Designing a nanobody against barrier-to-autointegration factor 1

This site on barrier-to-autointegration factor 1 poses a problem of mixed chemistry. Its helices and loops place leucine, methionine and tryptophan beside charged side chains and exposed backbone. A binder has to cover the greasy surface while compensating polar groups for the water they lose.

The target, from Protacanthopterygii: MSGNKEGPPTTSQKHRDFVSEPMGNRSVRDVPGIGPAHGRTLEEKGMPRADQMLGDYLKRGRDQGQFQDNLKNTTGANAKHQRDAYNGMKEWTDNNM

The starting nanobody: ELQLVESGGGLVQAGGSLTVSCAASGRTSSITYMGWSRQAPGKERELVAVIDTRGSASYADTVKGRFTISRDNAKNTLYLQMNSLKPEDTAMYYCAALARGPALSVYWGQGTQVTVSG

In silico complex, binder last:
Amino acid sequence: MSGNKEGPPTTSQKHRDFVSEPMGNRSVRDVPGIGPAHGRTLEEKGMPRADQMLGDYLKRGRDQGQFQDNLKNTTGANAKHQRDAYNGMKEWTDNNM
Amino acid sequence: ELQLVESGGGLVQAGGSLTVSCAASGRTSSITYMGWSRQAPGKERELVAVIDTRGSASYADTVKGRFTISRDNAKNTLYLQMNSLKPEDTAMYYCAALARGPALSVYWGQGTQVTVSG
């Protein structure tokens, strides 16, 4: 992203930090929109790492609806949290792949 | 480590077809996904196609129906068949691989130029 500002004004610092760095071994809790409660649920269901959520995103063909629906079904996340996670995955892949 | 080398780029007329290739060598067994990204001058990179180790693929809307990603696991080679090419497809095409070692890492090749005229 160019210009004299960080990413779009509506993005959080968590989002900007996430999309600008290697996936590595980052926790699923580092994903934008994933707070402590939803992060715990994902860990309990076998998805403790961000790269596993990336895998789900890629498996679903990077489809917004399918990714967000799965997150909703898995964690009960509201629409905003679903969208934040999707945007994190999308921008990460656009920046890093 | 893992090395990726693209080839097969060139000049092609609009409406034509071209296949680009990516040879992977080194620690290829750690690869979990491979893909093709492209970048035109003055534009952001676009991830146009991704394929997993079982051959399941996905595509950006801009190339759906025209591009096909495939892999030959025996040769550790990734392909992108591009049909019905448009001037807008002109870009440097980069092979990318996600690999799981101690952490998830991304590897890129140096790219191969595709230029679509007409």

Every structure and every effect on binding here comes from computational prediction, not measurement. Residues are numbered sequentially along each chain, without an antibody numbering scheme. Each variant is built from the incumbent, the best design so far, and its mutations carry forward only if it replaces that design.

1. L98H and L104V alter CDR3, where L98 rests against target M97, and L104 contacts target M23 and D51 and shares a backbone hydrogen bond with G24. According to the prediction, this variant binds far worse than the starting design. The pose shifts: H98 meets target D51, while V104 only grazes target P22. Either lost leucine could be responsible.

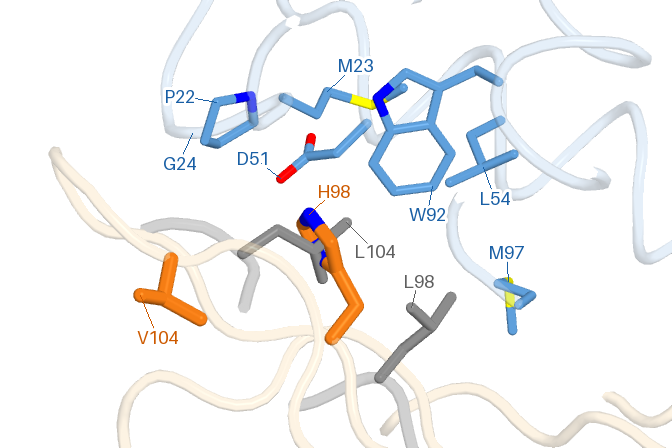
L98H and L104V near target M23, D51 and M97, with old side chains gray, new ones orange and target residues blue. These views use one predicted model apiece and draw its polar contacts as dashes; the text follows the consensus of the predictions, so the two can differ.

2. R100G removes a salt bridge to target D51 and a positive charge near target R49, while L104Y replaces the leucine on target M23 and D51. Following these mutations, the modelled complex shows severely impaired binding. No reliable pose emerges, so the lost bridge and the bulky ring are only possible explanations.

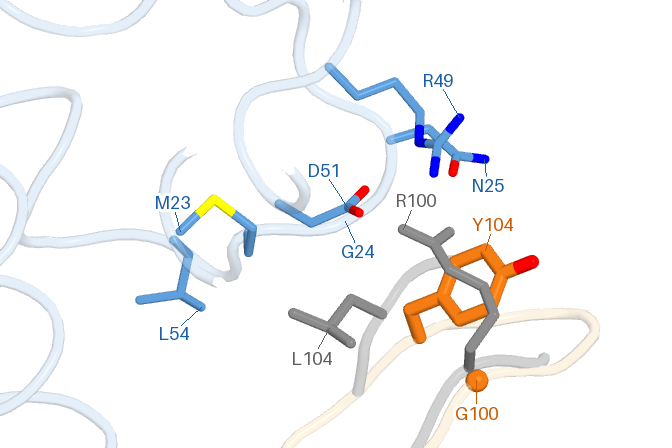
R100G and L104Y, laid onto the incumbent's pose, near target M23, R49 and D51.

3. V106I enlarges the CDR3 valine lying against target W92. Incorporating it is expected to reduce affinity. Isoleucine still touches W92, so the contacts do not explain the loss, though space there may be limited.

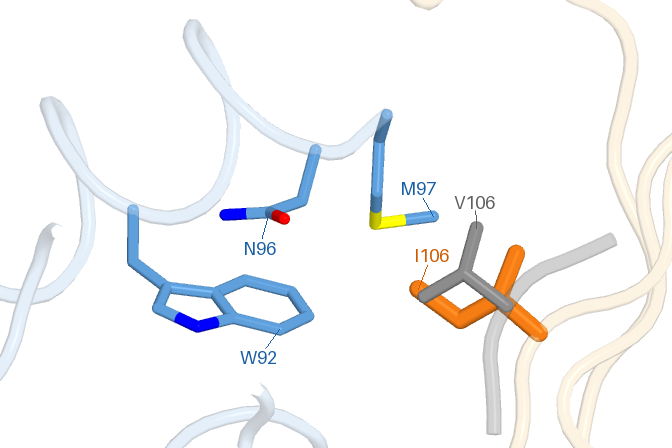
V106I beside target W92, N96 and M97.

4. P102D replaces a CDR3 proline that scarcely reaches target N25. Engineered into the incumbent, it tightens predicted binding and is kept. The backbone of D102 now hydrogen-bonds to N25. Proline restricts the backbone and lacks an amide hydrogen, so removing it plausibly permits this bond.

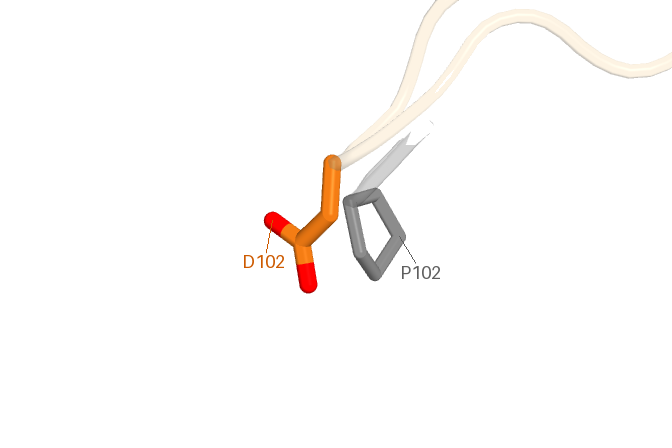
P102D, with no target residue close enough to draw.

5. D102N neutralizes the residue whose backbone bonds to target N25. With it included, the binder is predicted to track the incumbent closely, and D102 stays. The bond persists, suggesting that the earlier gain owes more to backbone than to charge.

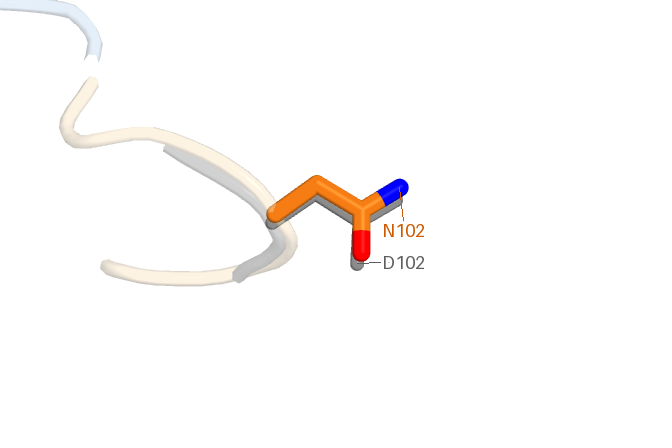
D102N, with no target residue close enough to draw.

6. Y33W replaces a CDR1 tyrosine that touches target L58 and hydrogen-bonds to the G55 backbone, while L98F replaces a leucine now touching target W92 and M97. In the modelled complex, this pair is a strongly affinity-reducing change. W33 covers target G55, L58 and K59, F98 meets target L54 and M97, and binder W108 loses a hydrogen bond to the M97 backbone. Crowding is plausible, but this variant alone cannot assign blame.

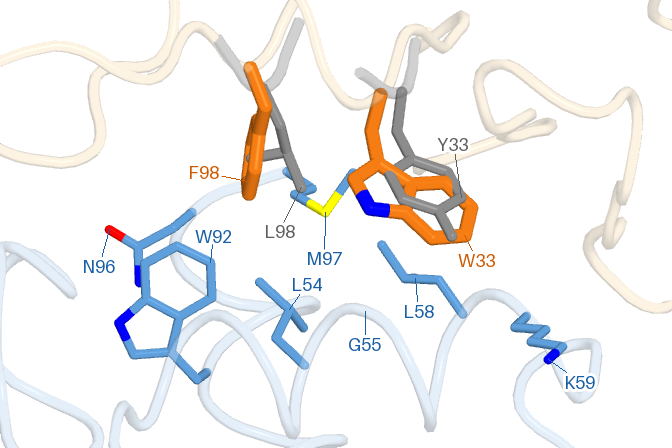
Y33W and L98F near target L54, G55, L58, K59 and M97.

7. A103R puts a long, charged side chain where CDR3 alanine touches target G24. By prediction, the variant binds about as well as the incumbent, which stays. The G24 contact survives, although binder W108 again loses its bond to target M97. The added length seems to find no partner.

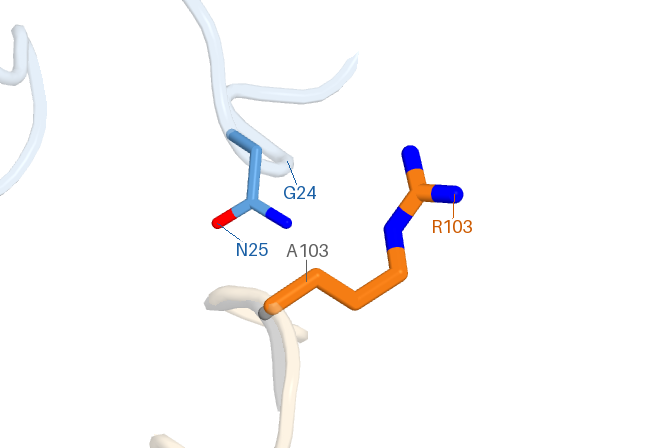
A103R beside target G24 and N25.

8. Y33L removes the ring on target G55 and L58, and V106N makes the neighbor of target W92 polar. Following both, the complex shows greatly impaired computed binding. The model finds no dependable pose. Losing aromatic surface or burying an amide could each be costly.

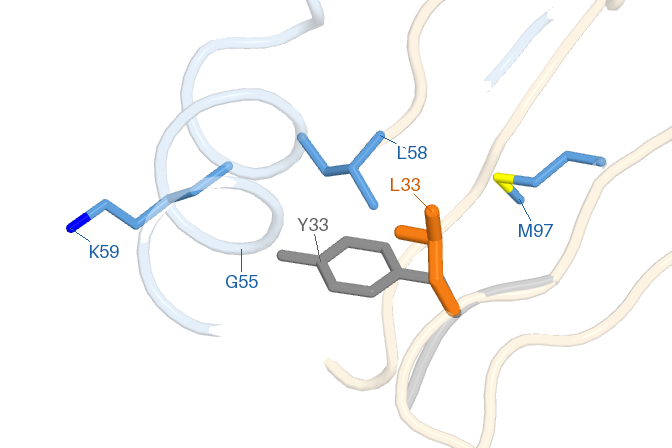
Y33L, laid onto the incumbent's pose, near target G55, L58 and K59.

9. Y33W alone replaces the tyrosine on target G55 and L58. Incorporating it is predicted to boost affinity, and it carries forward. The tryptophan gives up the hydrogen bond but spreads across target G55, L58 and K59, and this broader packing probably compensates. Binder R45 gains contacts with target N95 and M97, while binder S58 leaves target G61 and W108 loses its M97 bond. The comparison implicates L98F in the loss in variant 6.

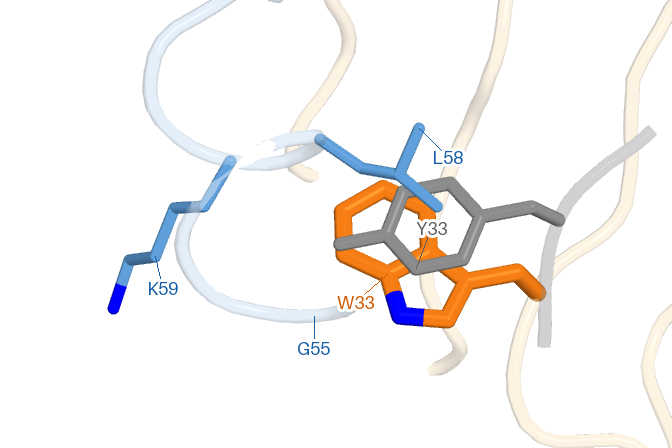
Y33W beside target G55, L58 and K59.

10. L104I moves the branch point of the leucine that contacts target M23, G24 and D51. Engineered into the incumbent, it greatly loosens predicted binding. Isoleucine keeps those contacts, but binder R100 loses a hydrogen bond to the target G24 backbone and its packing against R49. Branching nearer the backbone may disturb the surrounding loop.

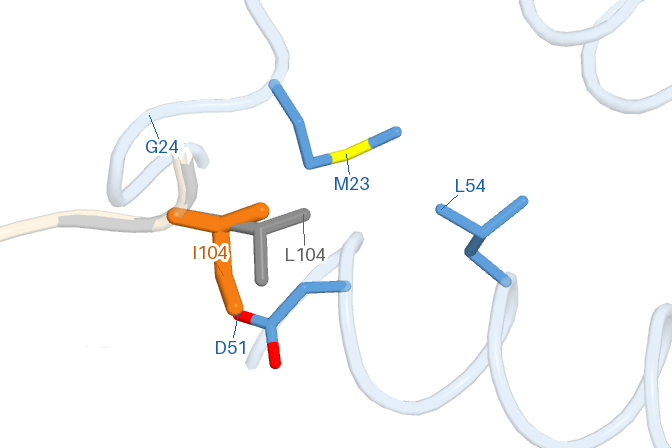
L104I beside target M23, G24, D51 and L54.

11. D102H changes the residue bonded to target N25, and V106T adds polarity against target W92. With both included, the binder is expected to fall far short of the incumbent. H102 keeps the backbone bond, but T106 only brushes target W92 and N96. Binder R45 loses target N95 and M97, and binder W33 loses target G55. Threonine is the likelier culprit, though it is not tested alone.

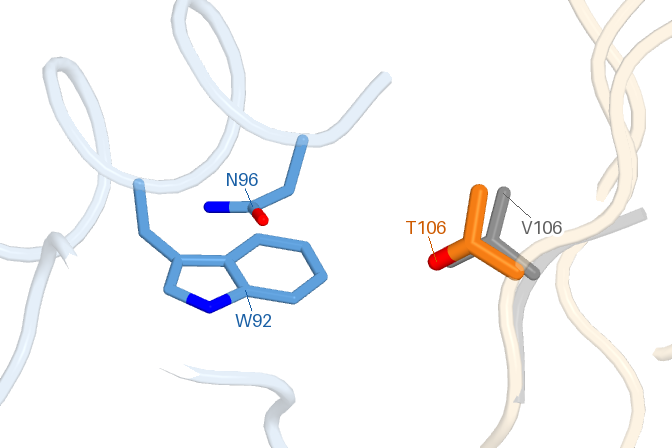
V106T beside target W92 and N96.

12. V50I enlarges a CDR2 valine in marginal contact with target L58 and M97. For the modelled complex, this is an affinity-reducing change. I50 settles against L58, but binder W33 loses contact with target G55, so one contact may come at another's expense.

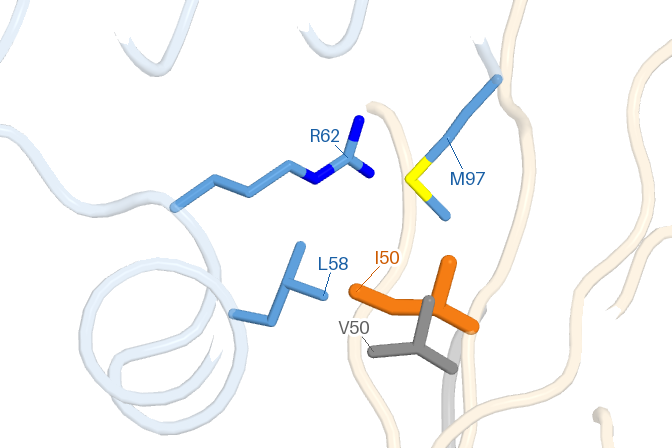
V50I near target L58, R62 and M97.

13. W33F shrinks the ring on target G55, L58 and K59, and R54G removes a CDR2 arginine with no lasting target contact. According to the prediction, this variant binds better than the incumbent, and both mutations are kept. F33 covers the same residues, G54 remains unengaged, and binder D52 gains a salt bridge to target K59. The smaller ring might admit this pairing, or losing the arginine might free D52; the two effects cannot be separated.

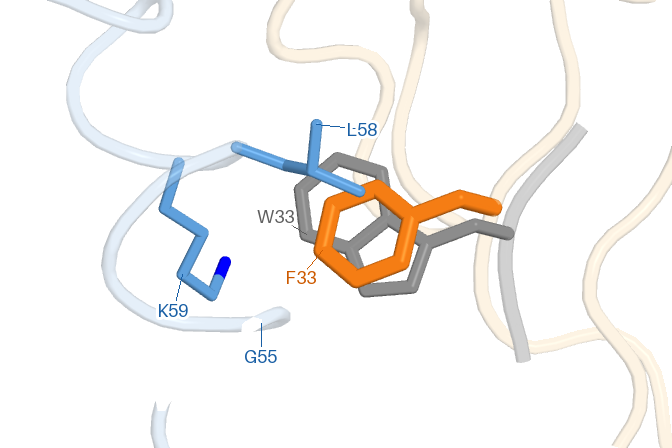
W33F beside target G55, L58 and K59.

14. L98N replaces the leucine on target M97, while R100K replaces an arginine that now bridges to target D51, hydrogen-bonds to G24 and N25, and lies against R49. Following these mutations, predicted binding is severely impaired. No trustworthy pose is available. Asparagine may suit methionine poorly, and lysine may fail to reproduce arginine's spread of hydrogen bonds.

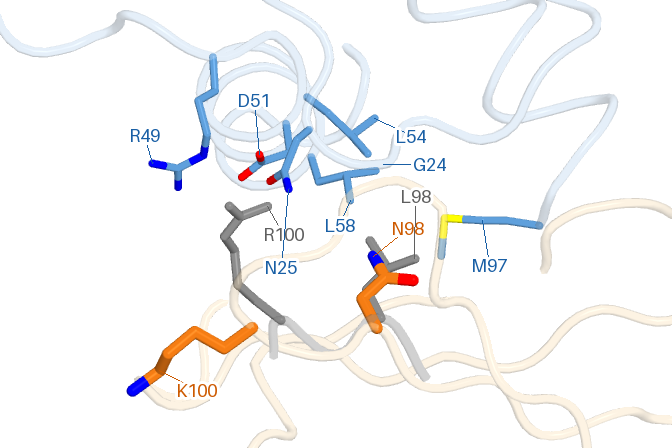
L98N and R100K, laid onto the incumbent's pose, near target G24, N25, R49, D51 and M97.

15. A99S adds a hydroxyl to a CDR3 residue without a stable target contact. Incorporating it is expected to leave affinity essentially unaltered, and alanine stays. Serine also finds no steady partner, which probably explains the indifference.

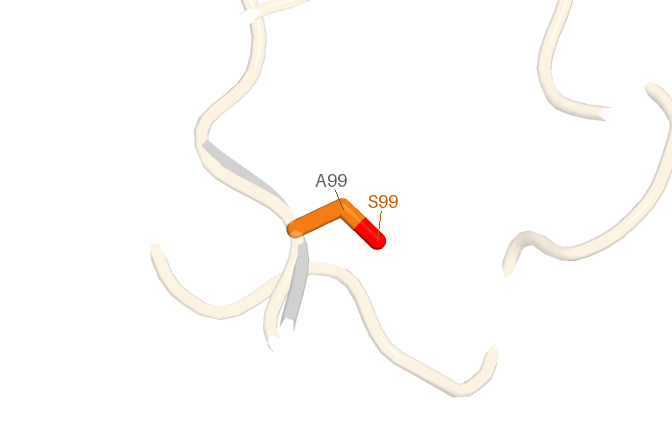
A99S, with no target residue close enough to draw.

16. A103H and L104Q replace the alanine on target G24 and the leucine on target M23, G24 and D51. Engineered into the incumbent, they sharply loosen modelled binding. H103 merely skims target P22 and Q104 disengages. Binder R100 loses its bonds to target G24 and N25, and binder L98 moves from target M97 to L54. Losing L104 is a plausible cause, though histidine may contribute.

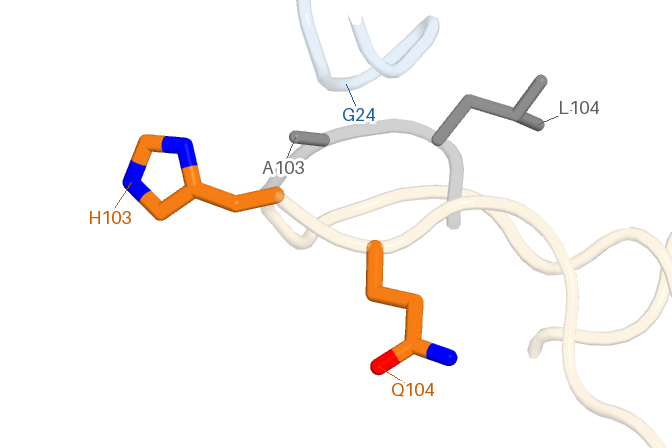
A103H and L104Q near target G24, with the old binder laid onto the new pose.

The best design is variant 13, which carries Y33F, R54G and P102D relative to the start and is predicted to bind far better, with a confidently modelled interface.

Its sequence: ELQLVESGGGLVQAGGSLTVSCAASGRTSSITFMGWSRQAPGKERELVAVIDTGGSASYADTVKGRFTISRDNAKNTLYLQMNSLKPEDTAMYYCAALARGDALSVYWGQGTQVTVSG

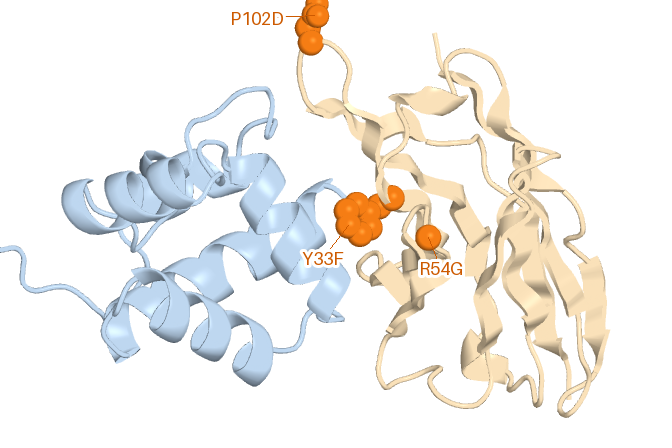
The final complex, with the target pale blue, the binder pale orange and side chains that differ from the start as orange spheres.

The predictions favor closely fitted nonpolar side chains in CDR3: L104 against target M23 and D51, V106 against target W92, and L98 against target M97. They also favor an aromatic ring at binder position 33 over target G55, L58 and K59, either tryptophan or phenylalanine accompanied by G54. Framework residues S37, R45, L47 and W108 surround target M97, although none is tested by mutation.

Among polar contacts, the favored design pairs binder R100 with target D51 and binder D52 with target K59, though R100 is only ever mutated alongside another residue. Aspartate or asparagine at binder position 102 allows a backbone bond to target N25, and positions 99 and 103 tolerate serine and arginine, respectively. The predictions argue against replacing L104, even with its isomer, and against extra bulk at 50, 98 or 106. Polar residues at 98 and 106 also look unfavorable, with the caution that this evidence comes from paired mutations.